# Fitting a minibinder to a PadR family regulator

The surface this binder covers, on a PadR family transcriptional regulator from Actinomycetes, spans helices, strands and a proline-rich loop. Arginines and a lysine give it positive charge, while tyrosine, tryptophan and proline rings offer nonpolar patches.

Target sequence: MEPDAVHLVGQLRRGALEPCVLAVIAQQPTYGLDLARTLSELGLLESEGTLYPLLSRLRKRNLVTTAWQESPSGPPRRYYHITPAGKTGLATFTQEWGRFRQAVDLVIGDHA

The 76-residue minibinder meets it mainly through its first helix, and starts as: GEQDKLDEIDVYLSLYAEALQKFEDAVEDALENGGEAVETVPEALARFQREAAEAYRRASRVWGEFEERDALEAAQ

Structure prediction before any mutation:
């Protein structure tokens, strides 16, 4: 039987992926594979198969926009830029996450 | 070089994910609105197939090598 704590952390990671994606894009426009590399190095992404559908949903919700960067010698790149709505959503999540994290740490950290 | 192949994959994955999202939205719309839906499920599927093929074509520099017919033959 898989430990419940390992499963629960996986659920939290999946739930936090969207704001993490927004945060990376907010620091600098980027494209899908570069974003996947960044998130994977931080342990926040296990596969590109999760990221690209999420990026499509973020664009549909107008939290990001895209622009093609053409190349004279290679394929173009699709860069993602955060929108004002995306920045607002990220700020809201950041505030709520801080409150949630502090509350959890207060309860669980007392039992360490 | 190798980066060009990675960039081609990025283009394909980006466009394919959007095509798939549009198809999923159309199916959801059809389930929610029935005869008032913007398009039927068969129409949405046909559009998705065209968009997925276009995603591949835009991502690839070798036009035509992976046409639908060739992919079906390889799959047996």
């Amino acid at each position: 039987m898989e430990p419940d704590a390992v499963h629960l952390v996986g659920q939290l990671r999946r739930g936090a992926l969207e704001p993490c994606v927004l945060a990376v894009i907010a620091q600098q426009p980027t494209y899908g594979l570069d974003l996947a590399r960044t998130l994977s190095e931080l342990g926040l992404l296990e596969s590109e198969g999760t990221l690209y559908p999420l990026l499509s949903r973020l664009r549909k919700r107008n939290l990001v926009t895209t622009a093609w960067q053409e190349s004279p010698s290679g394929p173009p790149r699709r860069y993602y830029h955060i929108t004002p709505a995306g920045k607002t959503g990220l700020a809201t999540f950041t505030q709520e996450w801080g409150r949630f994290r502090q509350a959890v740490d207060l309860v669980i950290g007392d039992h360490a | 070089g190798e980066q060009d192949k990675l960039d081609e994959i990025d283009v394909y994955l980006s466009l394919y994910a959007e095509a798939l999202q549009k198809f999923e939205d159309a199916v959801e719309d059809a389930l929610e609105n029935g005869g008032e839906a913007v398009e039927t499920v068969p129409e949405a599927l046909a559009r998705f197939q065209r968009e997925a093929a276009e995603a591949y074509r835009r991502a690839s520099r070798v036009w035509g090598e992976f046409e639908e017919r060739d992919a079906l033959e390889a799959a047996q």

Each candidate mutates the working design, the best binder so far, and is compared with it. All structures and binding changes here are computed, with no lab measurement behind them.

## D7H+R61T

Binder D7 rests against target P75 and forms a salt bridge with R77, while binder R61 touches target G74. Replacing both brings a predicted loss. The candidate cannot be placed reliably on the target, and neither mutation can be blamed separately.

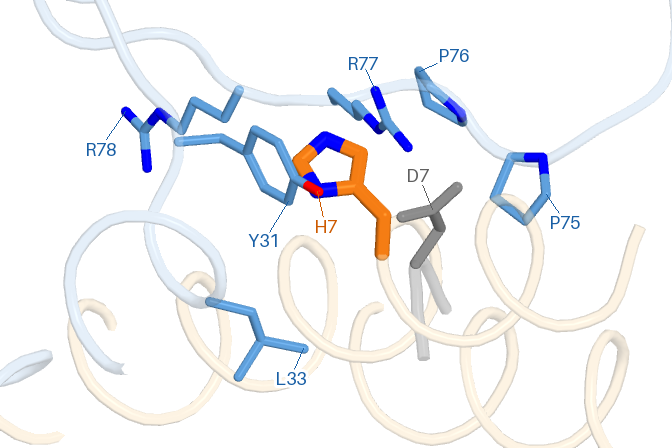
D7H laid onto the earlier pose, with the old side chain gray, the new one orange and target residues, including P75 and R77, blue. These views use one predicted model apiece and draw its polar contacts as dashes; a bond that most other predictions lack is treated as absent in the text.

## D4S+L6V+L15E

Binder D4 lies against target P75, L6 grazes target L33, and L15 leans on target W68. This set also gives a predicted loss, with no dependable pose. Putting a charge beside the tryptophan may be costly, though the other mutations could contribute.

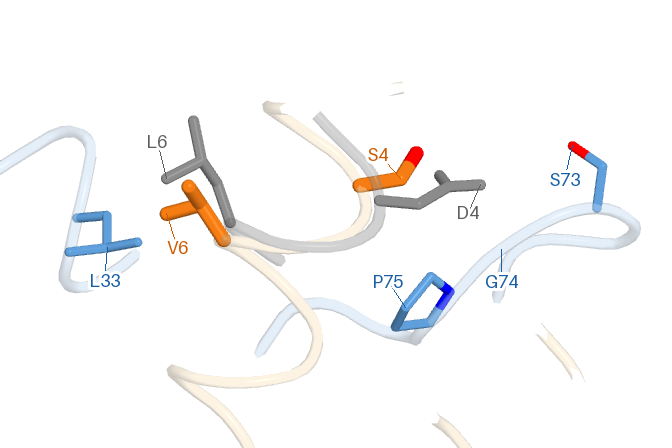
D4S and L6V overlaid on the earlier pose, near target L33 and P75.

## L6I

Here only binder L6, which just brushes target L33, changes. The result is a predicted loss and an uncertain placement. So faint a contact does not explain it, although isoleucine branches near the backbone and generally suits helices less well than leucine.

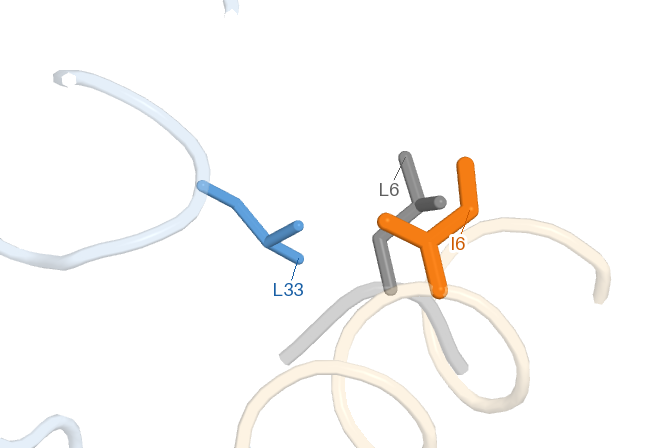
L6I beside target L33.

## D7V+E18D

Binder D7 contacts target P75 and pairs with R77, and binder E18 forms salt bridges with target R59 and R78. The predicted gain is large, making this the working design.

V7 gives up the salt bridge but still packs against target P75 and R77. The shorter D18 keeps both bridges and adds a hydrogen bond to target S56. Binder S14 and A17 also gain backbone hydrogen bonds, to target R78 and S56 respectively, suggesting a better-seated helix.

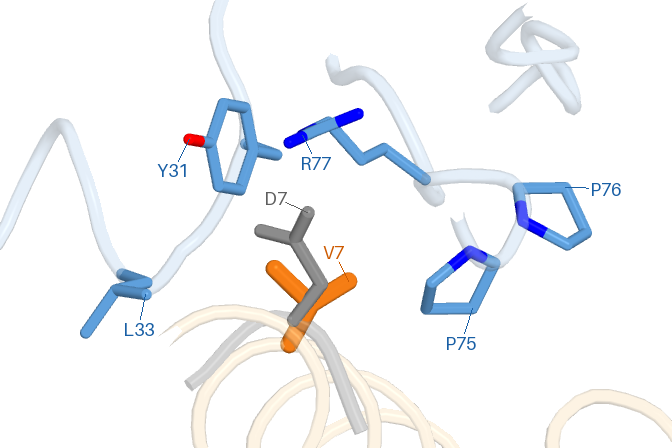
D7V near target P75 and R77.

## S14D+R58M

Binder S14 touches target Y52 and has that backbone bond to R78, while binder R58, on the second helix, meets target W68. A large predicted loss follows, leaving no trustworthy pose. Aspartate may fit poorly in serine's space, but its effect is not separated from R58M.

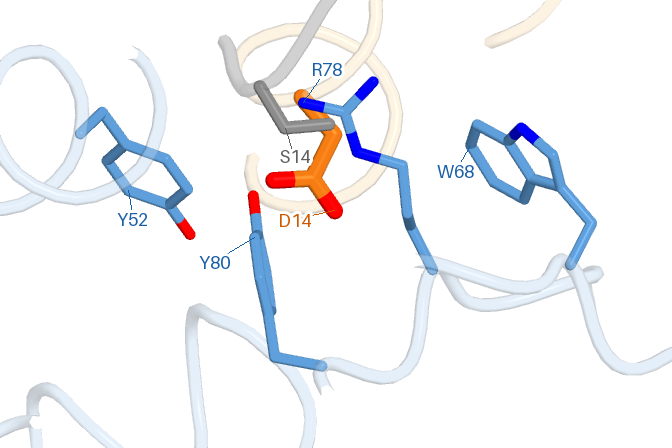
S14D among target Y52, W68, R78 and Y80.

## Q3E

Binder Q3 makes a hydrogen bond to target R37. Glutamate here yields a predicted gain and joins the working design. The contact becomes a salt bridge, so the likely benefit is a complementary charge on a side chain of nearly the same shape.

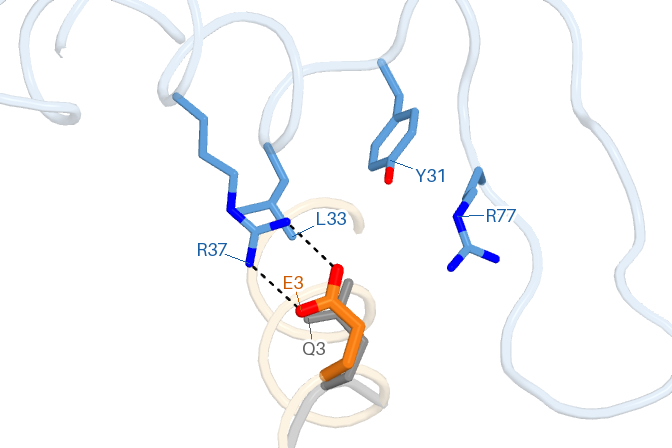
Q3E beside target R37.

## L13M+L15A

Binder L13 and L15 sit against target Y52 and W68, respectively. Mutating them produces a large predicted loss. M13 still reaches the tyrosine, but A15 holds no steady contact, and binder S14 slips off target Y52. Uncovering the tryptophan is a plausible cause, though neither mutation is tested alone.

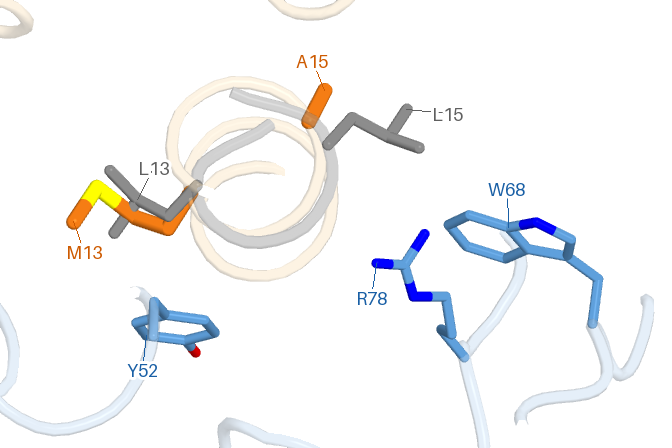
L13M and L15A with target Y52, W68 and R78.

## Q21M

Binder Q21 lies against target K60. With methionine, predicted binding is essentially unchanged, so the working design keeps glutamine. M21 spreads across target S56, R57 and K60, and binder E24 and D25 pair with target R57. Lost contacts, including binder A17's backbone bond to target S56, may offset these additions.

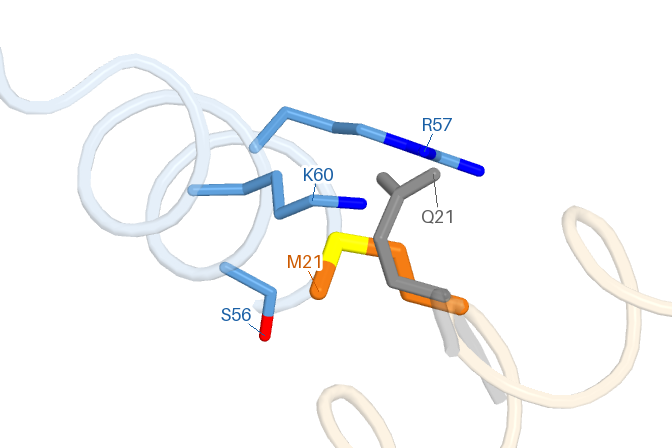
Q21M near target S56, R57 and K60.

## V7D+S14Q+A17Y

Binder V7 covers target P75 and R77, while the small binder residues S14 and A17 both touch target Y52. This combination suffers a large predicted loss, and its position on the target is unresolved. Crowding at the tyrosine and the return of charge at position 7 are both possible causes.

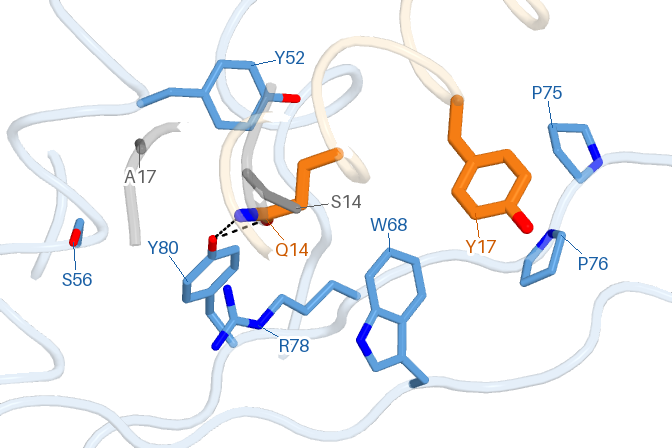
S14Q and A17Y around target Y52, S56 and R78.

## E3Q+E8V+Q21V

Binder E3 pairs with target R37, E8 touches target P75, and Q21 meets target K60. Together the mutations give a predicted loss.

Q3 scarcely reaches the arginine, V8 finds no steady partner, and binder D4 and V7 lose their packing against target P75. V21 does settle on target P53, S56 and R57, but the loosened start of the helix appears to outweigh that.

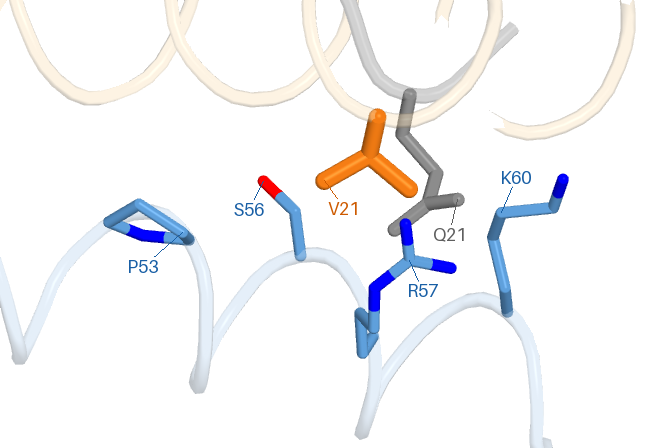
Q21V with target P53, S56, R57 and K60.

## R58W

In the working design, binder R58 only skims target W68. Tryptophan leaves predicted binding about level and is not kept. W58 rests on target P76, a contact that apparently adds little.

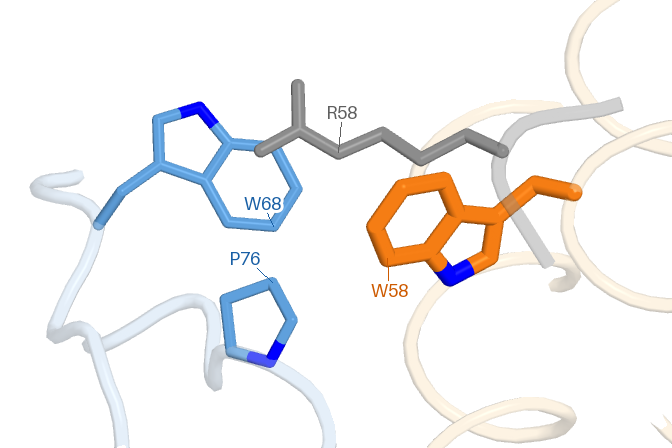
R58W near target W68 and P76.

## V11I+D25W+R58L

Binder V11 packs against target W68, binder R58 grazes that same ring, and D25 forms a salt bridge with target K60. The predicted loss is large, and no reliable pose emerges. Removing the charge pair or adding bulk beside W68 could each be responsible.

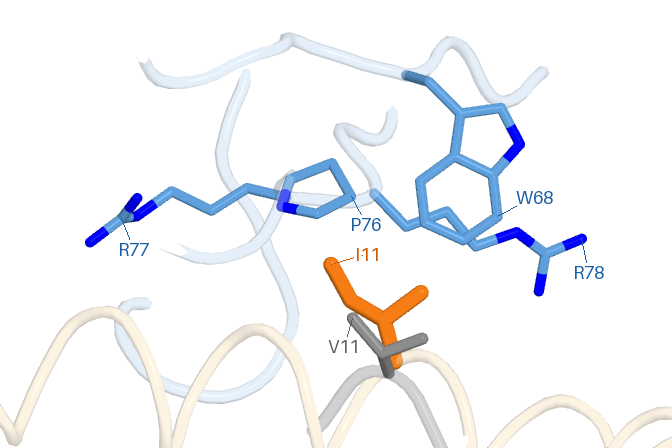
V11I superimposed on the earlier pose, near target W68 and P76.

## V7D

Binder V7, lying against target P75 and R77, returns to aspartate on its own. That causes a large predicted loss, with the binder's placement now uncertain. Valine therefore matters in the working design, probably because the proline ring and the arginine's hydrocarbon stem favor a nonpolar neighbor over a charged one.

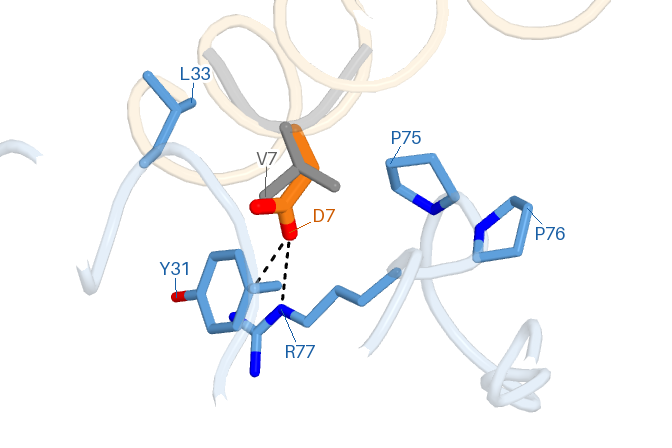
V7D beside target P75 and R77.

## L6I+L15Y+D25K

Binder L6 now packs against target L33, L15 covers target W68, and D25 pairs with target K60. Changing all three leads to a large predicted loss.

The binder adopts a different pose, with I6 at target R78, Y15 at target L33 and E48, and K25 lacking a steady contact. Repulsion between lysines and a poor fit for tyrosine may both disfavor the earlier arrangement.

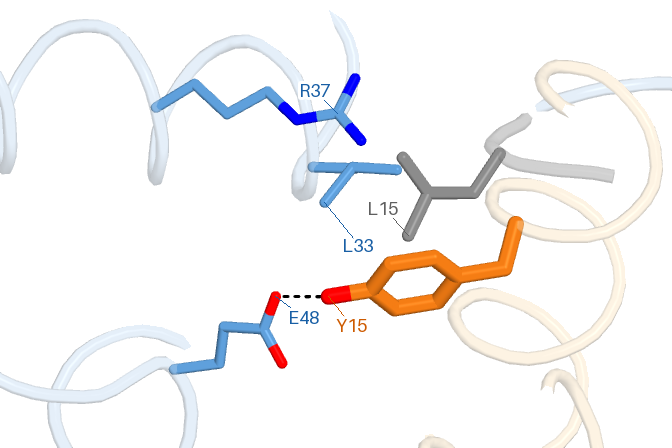
L15Y near target L33, R37 and E48, with the old binder laid onto the new pose.

## S14M

Binder S14 sits against target Y52 and makes a backbone hydrogen bond to target R78. Methionine alone is enough for a large predicted loss, without a dependable pose. Aspartate, glutamine and methionine differ chemically, but all exceed serine in size and all appear in losing candidates, which suggests limited room.

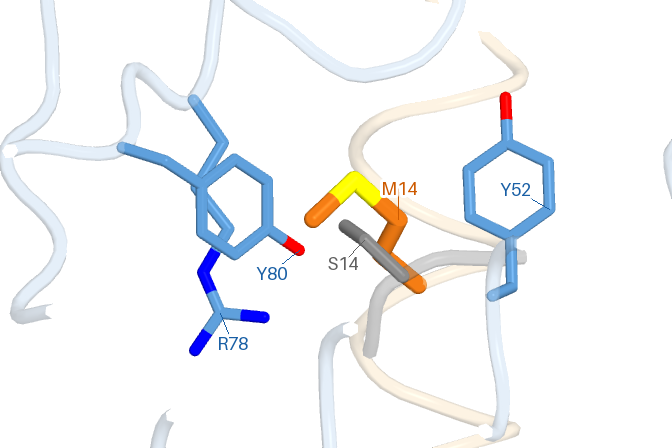
S14M placed on the earlier pose, among target Y52, R78 and Y80.

## E8V+Q21V+V62M

Binder E8 rests on target P75, Q21 touches target K60, and V62 just reaches target P75. This candidate delivers a large predicted gain and becomes the working design.

V8 keeps the proline contact, V21 covers target P53, S56 and R57, and M62 only brushes the loop. Binder V11 and A17 gain contacts with target P76 and P53, respectively, and binder E24 pairs with target R57. Broader nonpolar packing may outweigh the contacts lost by binder S14, A17 and D25.

The same two valines accompany a predicted loss when combined with E3Q. Keeping E3, adding M62 or both could explain the difference.

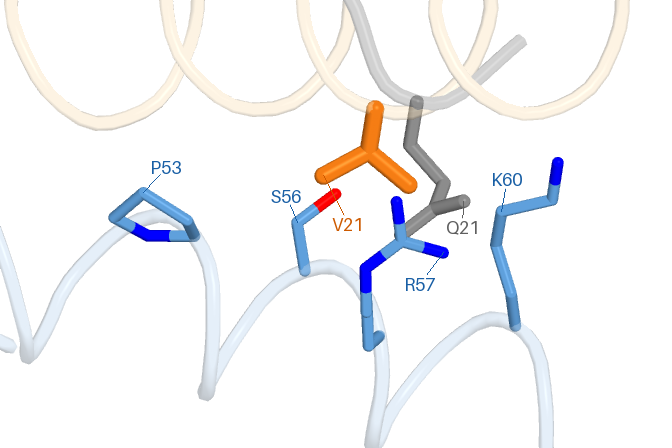
Q21V against target P53, S56 and R57, with K60 nearby.

## What this target wants

The best design carries Q3E+D7V+E8V+E18D+Q21V+V62M, a large predicted gain over the start, with a confidently modelled interface.

Final sequence: GEEDKLVVIDVYLSLYADALVKFEDAVEDALENGGEAVETVPEALARFQREAAEAYRRASRMWGEFEERDALEAAQ

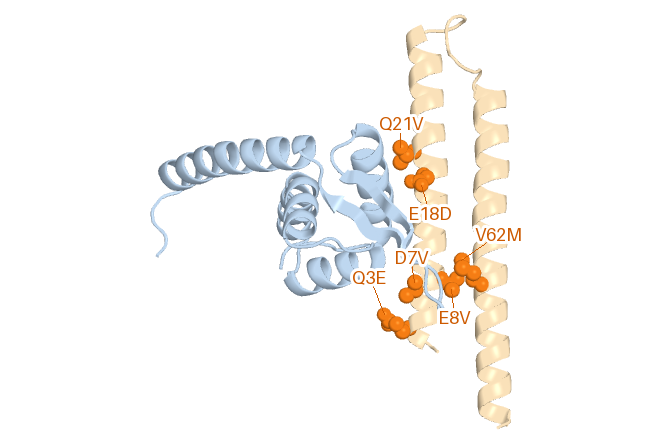
The final complex, with the target pale blue, the binder pale orange and side chains that differ from the start as orange spheres.

The predictions favor a first helix that places acids by selected positive charges: E3 at target R37, D18 at target R59 and R78, and E24 and D25 around target R57 and K60. Of these, only E3 is tested alone. Binder D10, never varied, hydrogen bonds to target Y52 and the backbone of L33.

Between these acids, they favor compact nonpolar side chains. Valine at binder position 7 has the clearest support, even though an acid there can pair with target R77. Binder V8 and V21 cover target prolines, V11 and L15 cover target W68, and L13 and A17 meet target Y52.

The predictions argue against enlarging binder S14, putting aspartate at position 7 or placing isoleucine at position 6. Replacing binder L15 or D25 also looks unfavorable, though that evidence comes only from combined mutations. Extra contact alone, as with Q21M or R58W, need not bring a predicted gain.